# Fitting a nanobody to a homing endonuclease

How does a binder cover an oily patch ringed with charges? It has to bury the nonpolar side chains while leaving their charged neighbours either water or a polar partner. That was the problem posed by a largely helical site on a LAGLIDADG homing endonuclease from Coccomyxa viridis. All the structures and binding effects here came from computation rather than experiment.

The target: MGRYQHKMDSEDIVDKLRYVAGFFDIAGDARIEKGTRLLVSIDRPLASRPNLMRIKEMFGGLVLPSTRGWCVWKVYDDDAIRFVRFIKPHTRIKRRQLEAAEGFSMPASDIRLRRAA

The starting nanobody: QVQLQESGGGLVQAGGSLRLSCAASGRTYSIALMGWFRQAPGKEREFVAAIYTILGSTYDADSVKGRFAISRDNAKNTVYLQMNSLKPEDTAVYYCAASERFYGPRDEEQYDYWGQGTQVTVSS

Here is the predicted structure of the unmutated complex.
Amino acid sequence: MGRYQHKMDSEDIVDKLRYVAGFFDIAGDARIEKGTRLLVSIDRPLASRPNLMRIKEMFGGLVLPSTRGWCVWKVYDDDAIRFVRFIKPHTRIKRRQLEAAEGFSMPASDIRLRRAA
Amino acid sequence: QVQLQESGGGLVQAGGSLRLSCAASGRTYSIALMGWFRQAPGKEREFVAAIYTILGSTYDADSVKGRFAISRDNAKNTVYLQMNSLKPEDTAVYYCAASERFYGPRDEEQYDYWGQGTQVTVSS
């Protein structure tokens, strides 16, 4: 198989972002921990741990056990800010939460503003 | 999967400028991050600069801040390193690198693909 490009399951960057955004929309959270640190997390049943490990491979952070039968992926600070910036355009349910997290954590001059076409 | 080809290295007088180019080919749609590293003789390879392909945000090593600028041509899968105010201590082999990951822009272990390197020599 000498294929150099593959759109769907070929690890296309947009497909990766959509994959993660789907998990974030279902089970993600982005908040300011203790008023100073951006924390991004995704909580899933243990059966979904391989999906969280894939997210960790893409975005860094840690995958930890949480309550019984569950696990969580967590990322802080600069890695969390990058996650928010990458994922926000591909979220459907939690986009406003990501916009708020981005706005609080970054100076206004660092925020890319969308213009009406 | 991804091939990287550097160009633009050479010999230059201290205070001069060079622009390095790195053209990516192959599965370039999977690349989230591109960067430049350098290795002087007898030293470990060190981070120089990086750029995210979608967001366009950049990172620079402290030793080159204000003198080097990384940029990207989105249409051509090419990144550039503009090197100004060159010093003899900038003499090194410069490597282009690319990563499919969305983190660790300064960490060479996070980069999956590497070019062959281009020599930059800055004379006094």

Numbering runs sequentially along each chain, not by an antibody scheme.

At the start, the nanobody's Phe102, in the CDR3 loop, lay among the target's Ile13, Leu17, Met58, Phe59 and Phe86. CDR1 met the target around Asp12, while CDR2 faced its Arg82, Arg85 and Phe86. Each nanobody mutant was built on the best design so far and compared with it.

## CDR3 and the edges of the patch

We begin with serine in place of Arg27, tyrosine in place of Thr28 and leucine in place of Tyr103. Predicted affinity fell. In CDR1, both new residues approached the target's Tyr4. In CDR3, the tyrosine had covered the target's Met58, Phe59 and Gly60, but leucine reached only Phe59. The pose shifted, losing a hydrogen bond and a salt bridge elsewhere, and no single replacement could be blamed.

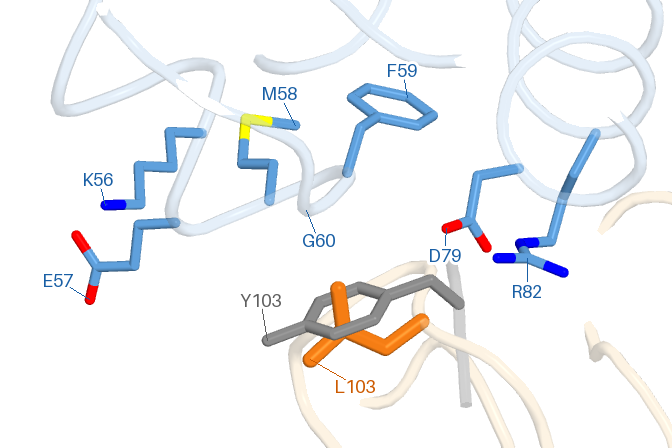
Leucine in place of Tyr103 near target Met58, Phe59 and Gly60, with the old side chain gray, the new one orange and target residues blue. Throughout, dashed lines are the polar contacts of just the one model drawn; the text counts only contacts that most of the models share.

Glutamine in place of Pro105 was predicted to be beneficial. This CDR3 proline had only grazed the target's Arg82, whereas glutamine, whose amide can accept a hydrogen bond, formed one with it. The backbone of the nanobody's Phe102 also bonded to that arginine. Both bonds plausibly helped, and Gln105 was carried forward.

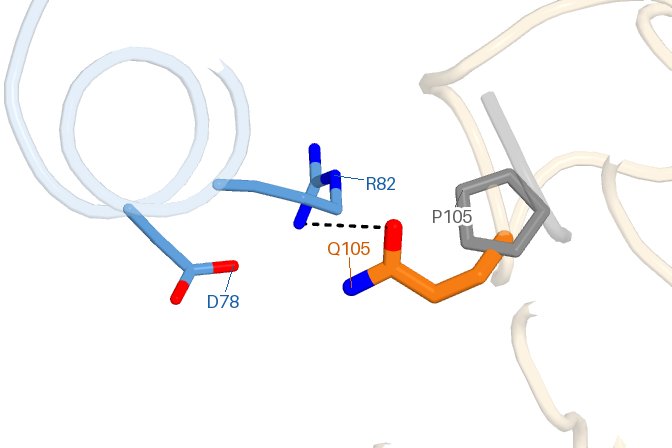
Glutamine in place of Pro105, beside target Asp78 and Arg82.

## The flanking loops, CDR1 and CDR2

With aspartate in place of Ser30, tyrosine in place of Gly56 and tryptophan in place of Thr58, predicted binding was far weaker. Ser30 had sat near the target's Glu11, while the two CDR2 positions had made no lasting contact. No reliable pose emerged, so charge repulsion and crowding remained guesses.

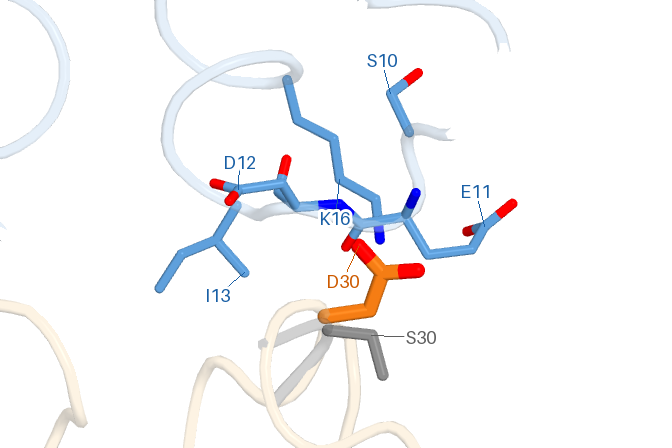
Aspartate in place of Ser30, overlaid on the earlier pose near target Glu11, Ile13 and Lys16.

Lysine in place of Ser57 came out far behind in the prediction. The CDR2 serine had brushed the target's Arg85, but lysine found no steady partner. The pose shifted, and the nanobody's Tyr59 and Phe102 lost their hydrogen bonds to the target's Arg82. A positive charge may have been unwelcome so near these arginines.

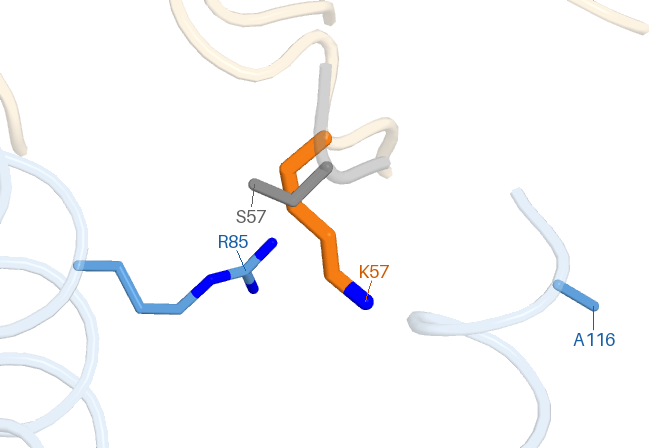
Lysine in place of Ser57, with target Arg85 and Ala116.

The next mutant carried glutamine in place of Arg27, phenylalanine in place of Tyr52 and isoleucine in place of Tyr59. Its predicted affinity fell sharply. Arg27 had rested against the target's Glu11, and both CDR2 tyrosines had hydrogen-bonded to the target's Arg82. In the shifted pose, all three positions disengaged. Removing two hydroxyls was a plausible cause, though neither was tested alone.

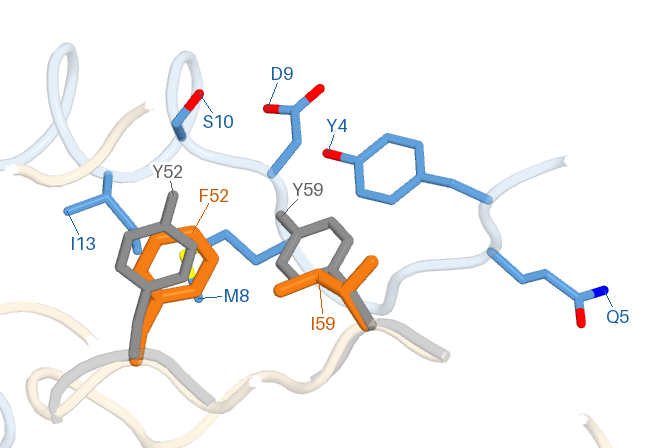
Phenylalanine in place of Tyr52 and isoleucine in place of Tyr59, with the old binder overlaid on the new pose near target Tyr4, Met8 and Ile13.

Asparagine in place of Ser30 weakened predicted binding. Serine had lightly touched the target's Glu11, Ile13 and Lys16; asparagine made similarly faint contacts, trading Glu11 for Asp12. So small a difference did not explain the loss.

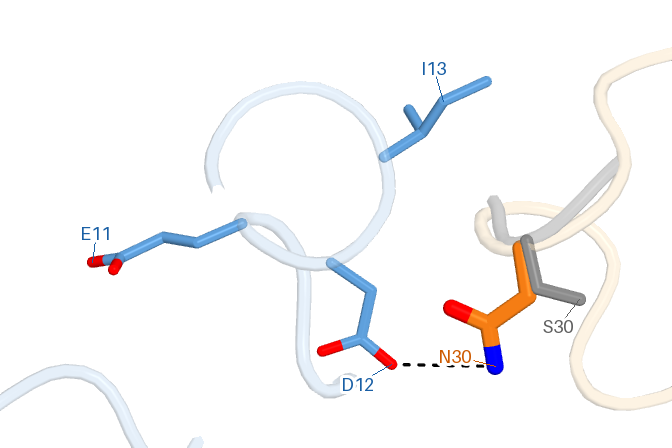
Asparagine in place of Ser30, beside target Glu11, Asp12 and Ile13.

## The hydrophobic centre

What about tryptophan in place of Phe102? It was predicted to be strongly deleterious. Phenylalanine had contacted five nonpolar target residues while its backbone bonded to the target's Met58 and Arg82. The mutant could not be placed with confidence, perhaps because the double ring was too large for that space.

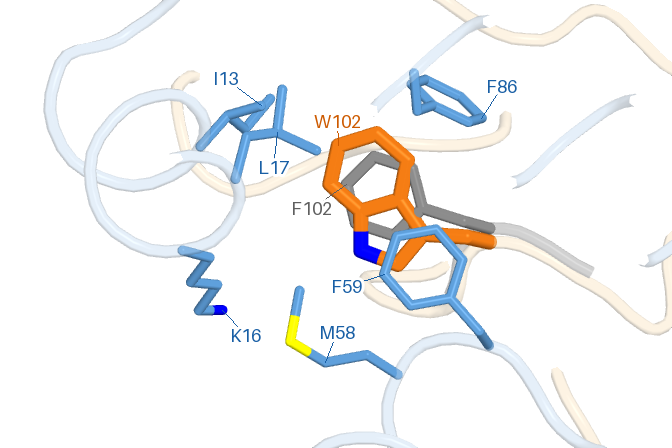
Tryptophan in place of Phe102, among target Ile13, Leu17, Met58, Phe59 and Phe86.

Lysine in place of Tyr59, asparagine in place of Glu100 and tyrosine in place of Phe102 together made predicted binding much weaker. They removed a tyrosine that bonded to the target's Arg82, removed an acid paired with its Lys16, and added a hydroxyl to the ring facing the oily patch. Any of these could have been costly, and there was no dependable pose to inspect.

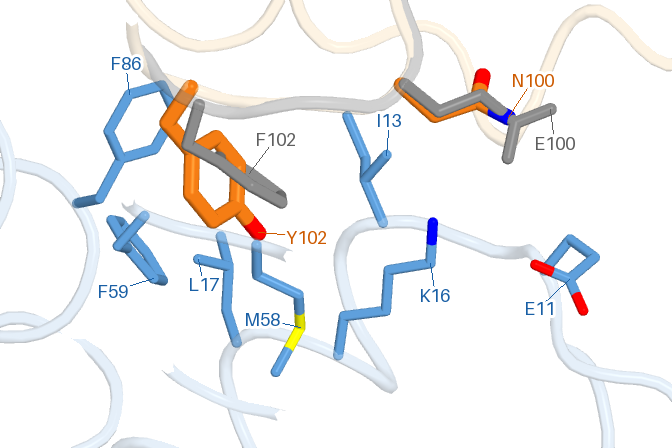
Tyrosine in place of Phe102 and asparagine in place of Glu100, overlaid on the earlier pose near target Lys16, Met58 and Phe59.

Then came tryptophan in place of Ala32, methionine in place of Gly56 and valine in place of Phe102. Predicted affinity dropped steeply, and the pose was again uncertain. Valine may have underfilled the centre, or tryptophan may have crowded the target's Ile13, which the CDR1 alanine had just reached. The best design so far kept its phenylalanine.

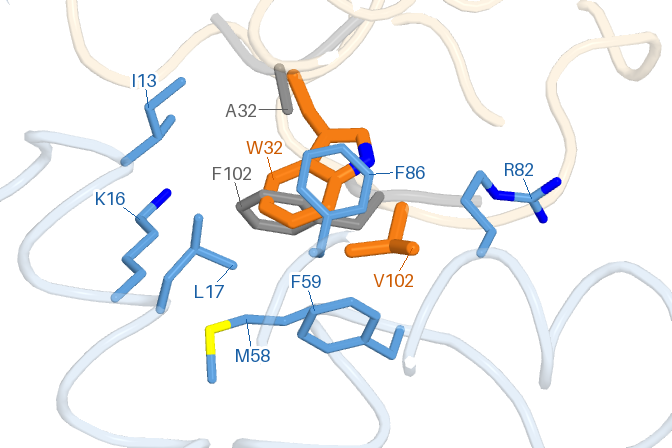
Valine in place of Phe102 and tryptophan in place of Ala32, overlaid on the earlier pose near target Ile13, Phe59 and Phe86.

## CDR2 against the arginine-bearing helix

Methionine in place of Leu55 came out behind in the prediction. Both side chains lay against the target's Arg85 and Phe86, so the contacts offered no clear reason.

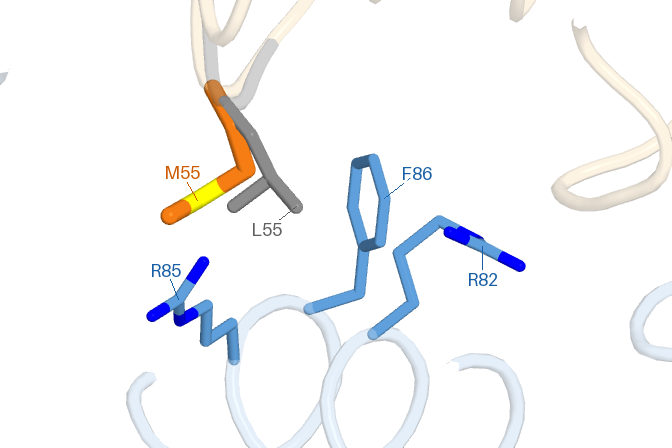
Methionine in place of Leu55, beside target Arg82, Arg85 and Phe86.

A mutant with tryptophan in place of Tyr52, tyrosine in place of Gly56 and isoleucine in place of Thr58 had far weaker predicted binding. Tryptophan still leaned on the target's Arg82 and Phe86, but lacked tyrosine's hydrogen bond to the arginine. The new Tyr56 only skimmed the target's Leu113, and the isoleucine found no partner. As the pose shifted, the nanobody's Phe102 also lost its bond to that arginine. Added bulk apparently did not make up for lost polar contacts.

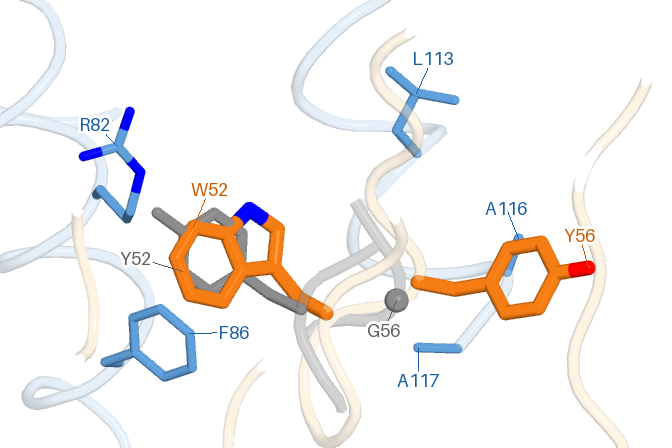
Tryptophan in place of Tyr52 and tyrosine in place of Gly56, with target Arg82, Phe86 and Leu113.

## Along CDR3 and across the patch

Isoleucine in place of Arg101 lowered predicted affinity greatly. Arginine had made only glancing contact with the target's Glu57 and Met58; isoleucine held no contact, and the nanobody adopted a different pose. A positive charge near that glutamate may have mattered more than the light touch suggested.

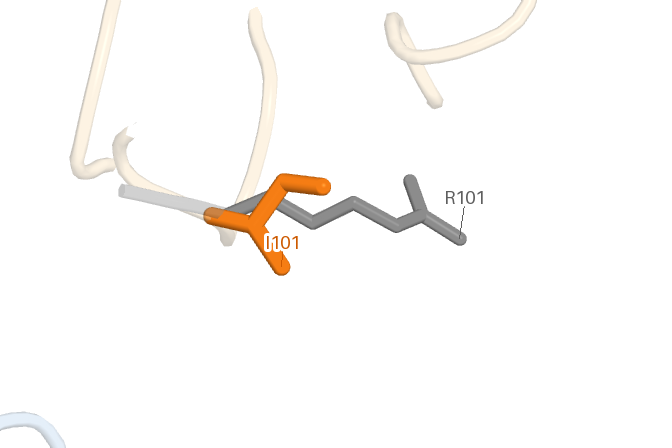
Isoleucine in place of Arg101, with the old binder overlaid on the new pose and no target residue close enough to draw.

Lysine in place of Tyr103 was predicted to be highly deleterious. The ring's contacts with the target's Met58, Phe59 and Gly60 vanished, and in a different pose lysine merely brushed the target's Ser10. A flexible, charged chain was probably a poor substitute for a flat ring.

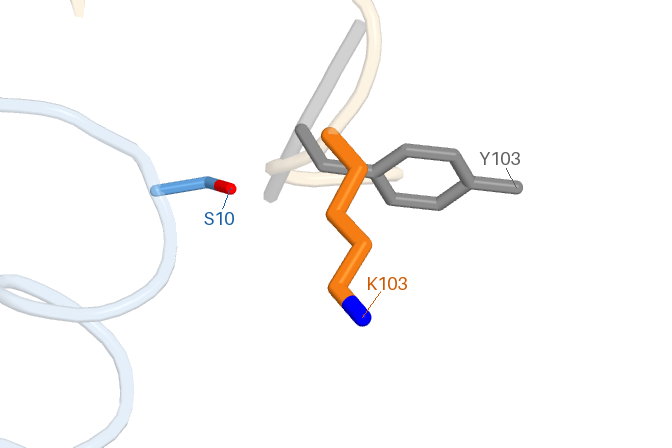
Lysine in place of Tyr103, with the old binder overlaid on the new pose near target Ser10.

With histidine in place of Tyr29, valine in place of Ile54 and tryptophan in place of Tyr103, predicted affinity rose. In CDR1, histidine preserved the contact with the target's Asp12 and the backbone bond to its Ile13. In CDR2, valine still met the target's Ile13 and Phe86. Tryptophan covered the target's Phe59 and Gly60 and added a hydrogen bond to the backbone of its Glu57. An indole offers both a flat face and an NH donor, which might explain the gain, although it was never tested alone. All three replacements were carried forward.

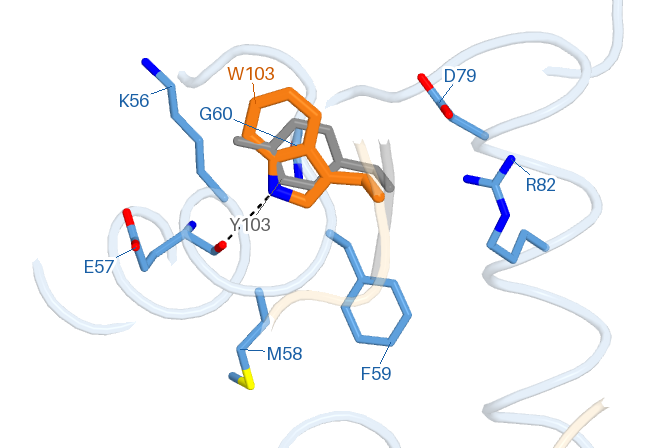
Tryptophan in place of Tyr103, near target Glu57, Phe59 and Gly60.

Glycine in place of Arg106 finished far behind in the prediction. Neither residue steadily touched the target, so contacts could not account for it. Glycine may have made CDR3 too flexible to hold its shape.

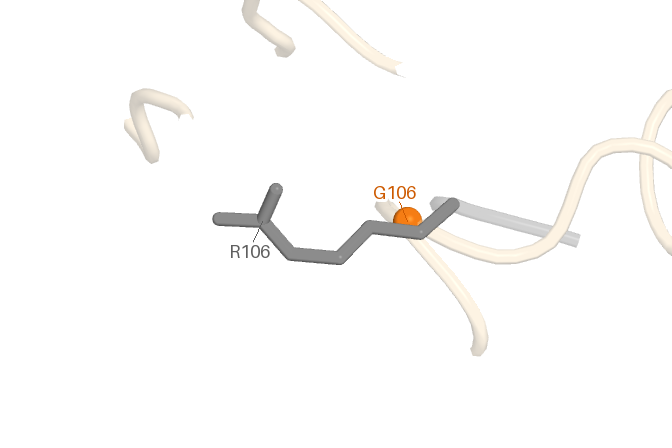
Glycine in place of Arg106, with no target residue close enough to draw.

## Where the patch meets its charged rim

Arginine in place of Val54 made predicted binding much weaker. Valine, like isoleucine before it, had nestled against the target's Ile13 and Phe86. The mutant gave no trustworthy pose, but a long, charged side chain seemed ill suited to those nonpolar neighbours.

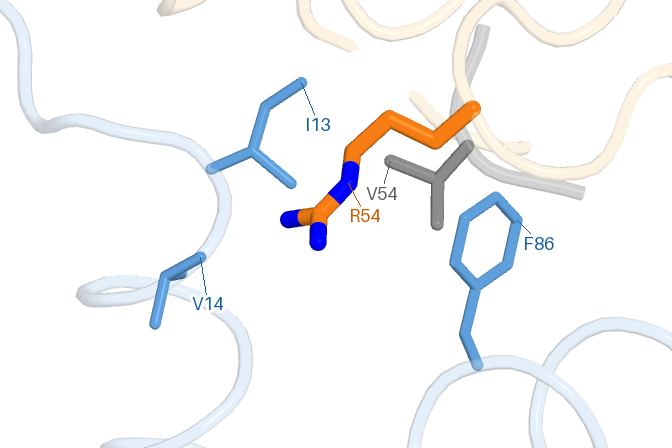
Arginine in place of Val54, overlaid on the earlier pose near target Ile13, Val14 and Phe86.

Aspartate in place of Leu55 made predicted binding stronger. Leucine had contacted the target's Arg85 and Phe86, and aspartate kept only Phe86. Elsewhere, the nanobody's Val54 moved from the target's Ile13 to its Leu17, while the target's Lys16 gained a backbone hydrogen bond with the nanobody's Glu100 and contact with its Phe102. A negative charge may have suited the nearby arginines better than leucine or methionine did, although no salt bridge appeared. Asp55 joined the best design so far.

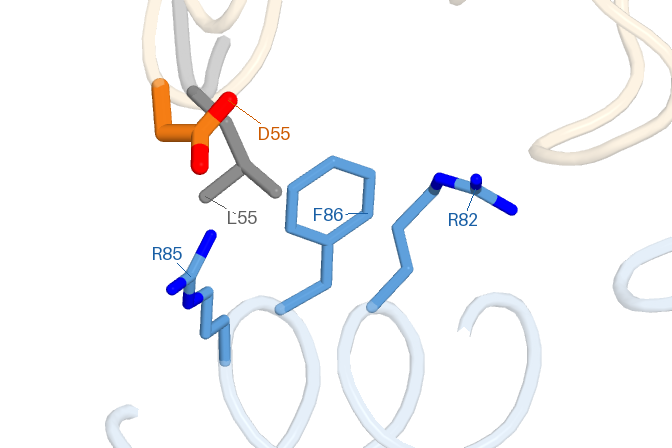
Aspartate in place of Leu55, beside target Arg82, Arg85 and Phe86.

Lysine in place of Arg27 was predicted to be about neutral. The CDR1 arginine's salt bridge with the target's Glu11 gave way to contact with its Ser10, and the nanobody's Tyr59 picked up the target's Asp78. These changes may have roughly cancelled, and Arg27 stayed.

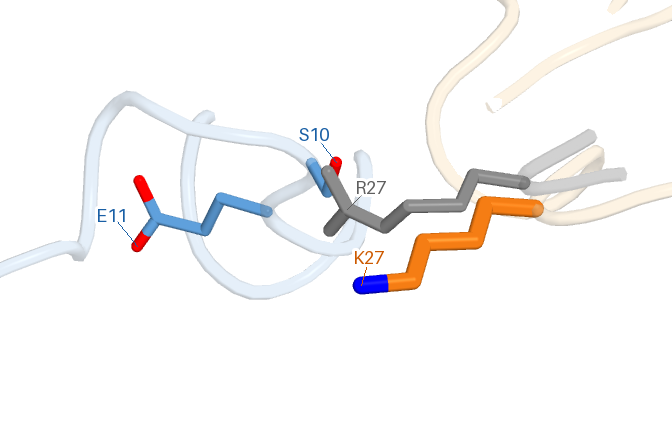
Lysine in place of Arg27, beside target Ser10 and Glu11.

## The interface as a whole

The best design overall carried His29, Val54, Asp55, Trp103 and Gln105. Its predicted binding was far stronger than the starting nanobody's, and its interface was modelled with confidence.

Its sequence: QVQLQESGGGLVQAGGSLRLSCAASGRTHSIALMGWFRQAPGKEREFVAAIYTVDGSTYDADSVKGRFAISRDNAKNTVYLQMNSLKPEDTAVYYCAASERFWGQRDEEQYDYWGQGTQVTVSS

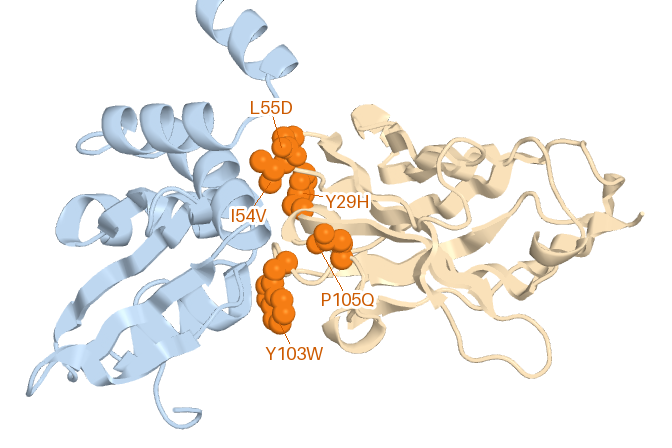
The whole final complex, with the target pale blue, the nanobody pale orange and side chains that differ from the start as orange spheres.

So what did this target want? At the centre, the predictions favored phenylalanine at nanobody position 102, its ring on the oily patch and its backbone bonded to the target's Met58 and Arg82. Beside it they favored an aromatic at 103, with tryptophan in the best combination, and arginine at 101, which ended up in a salt bridge with the target's Glu57.

Around the rim, they favored hydrogen-bond partners for the target's Arg82, supplied by the nanobody's Tyr59 and Gln105, with its Tyr52 lying against the same arginine. They also preferred a branched nonpolar residue at nanobody position 54, aspartate at 55 and serine at 30, while accepting either arginine or lysine at 27.

The predictions argued against positive charge at nanobody positions 54, 57 and 103, tryptophan at 102 and glycine at 106. Mutants that added bulk at 56 or 58 also fell far behind in the prediction, though always in company with other replacements.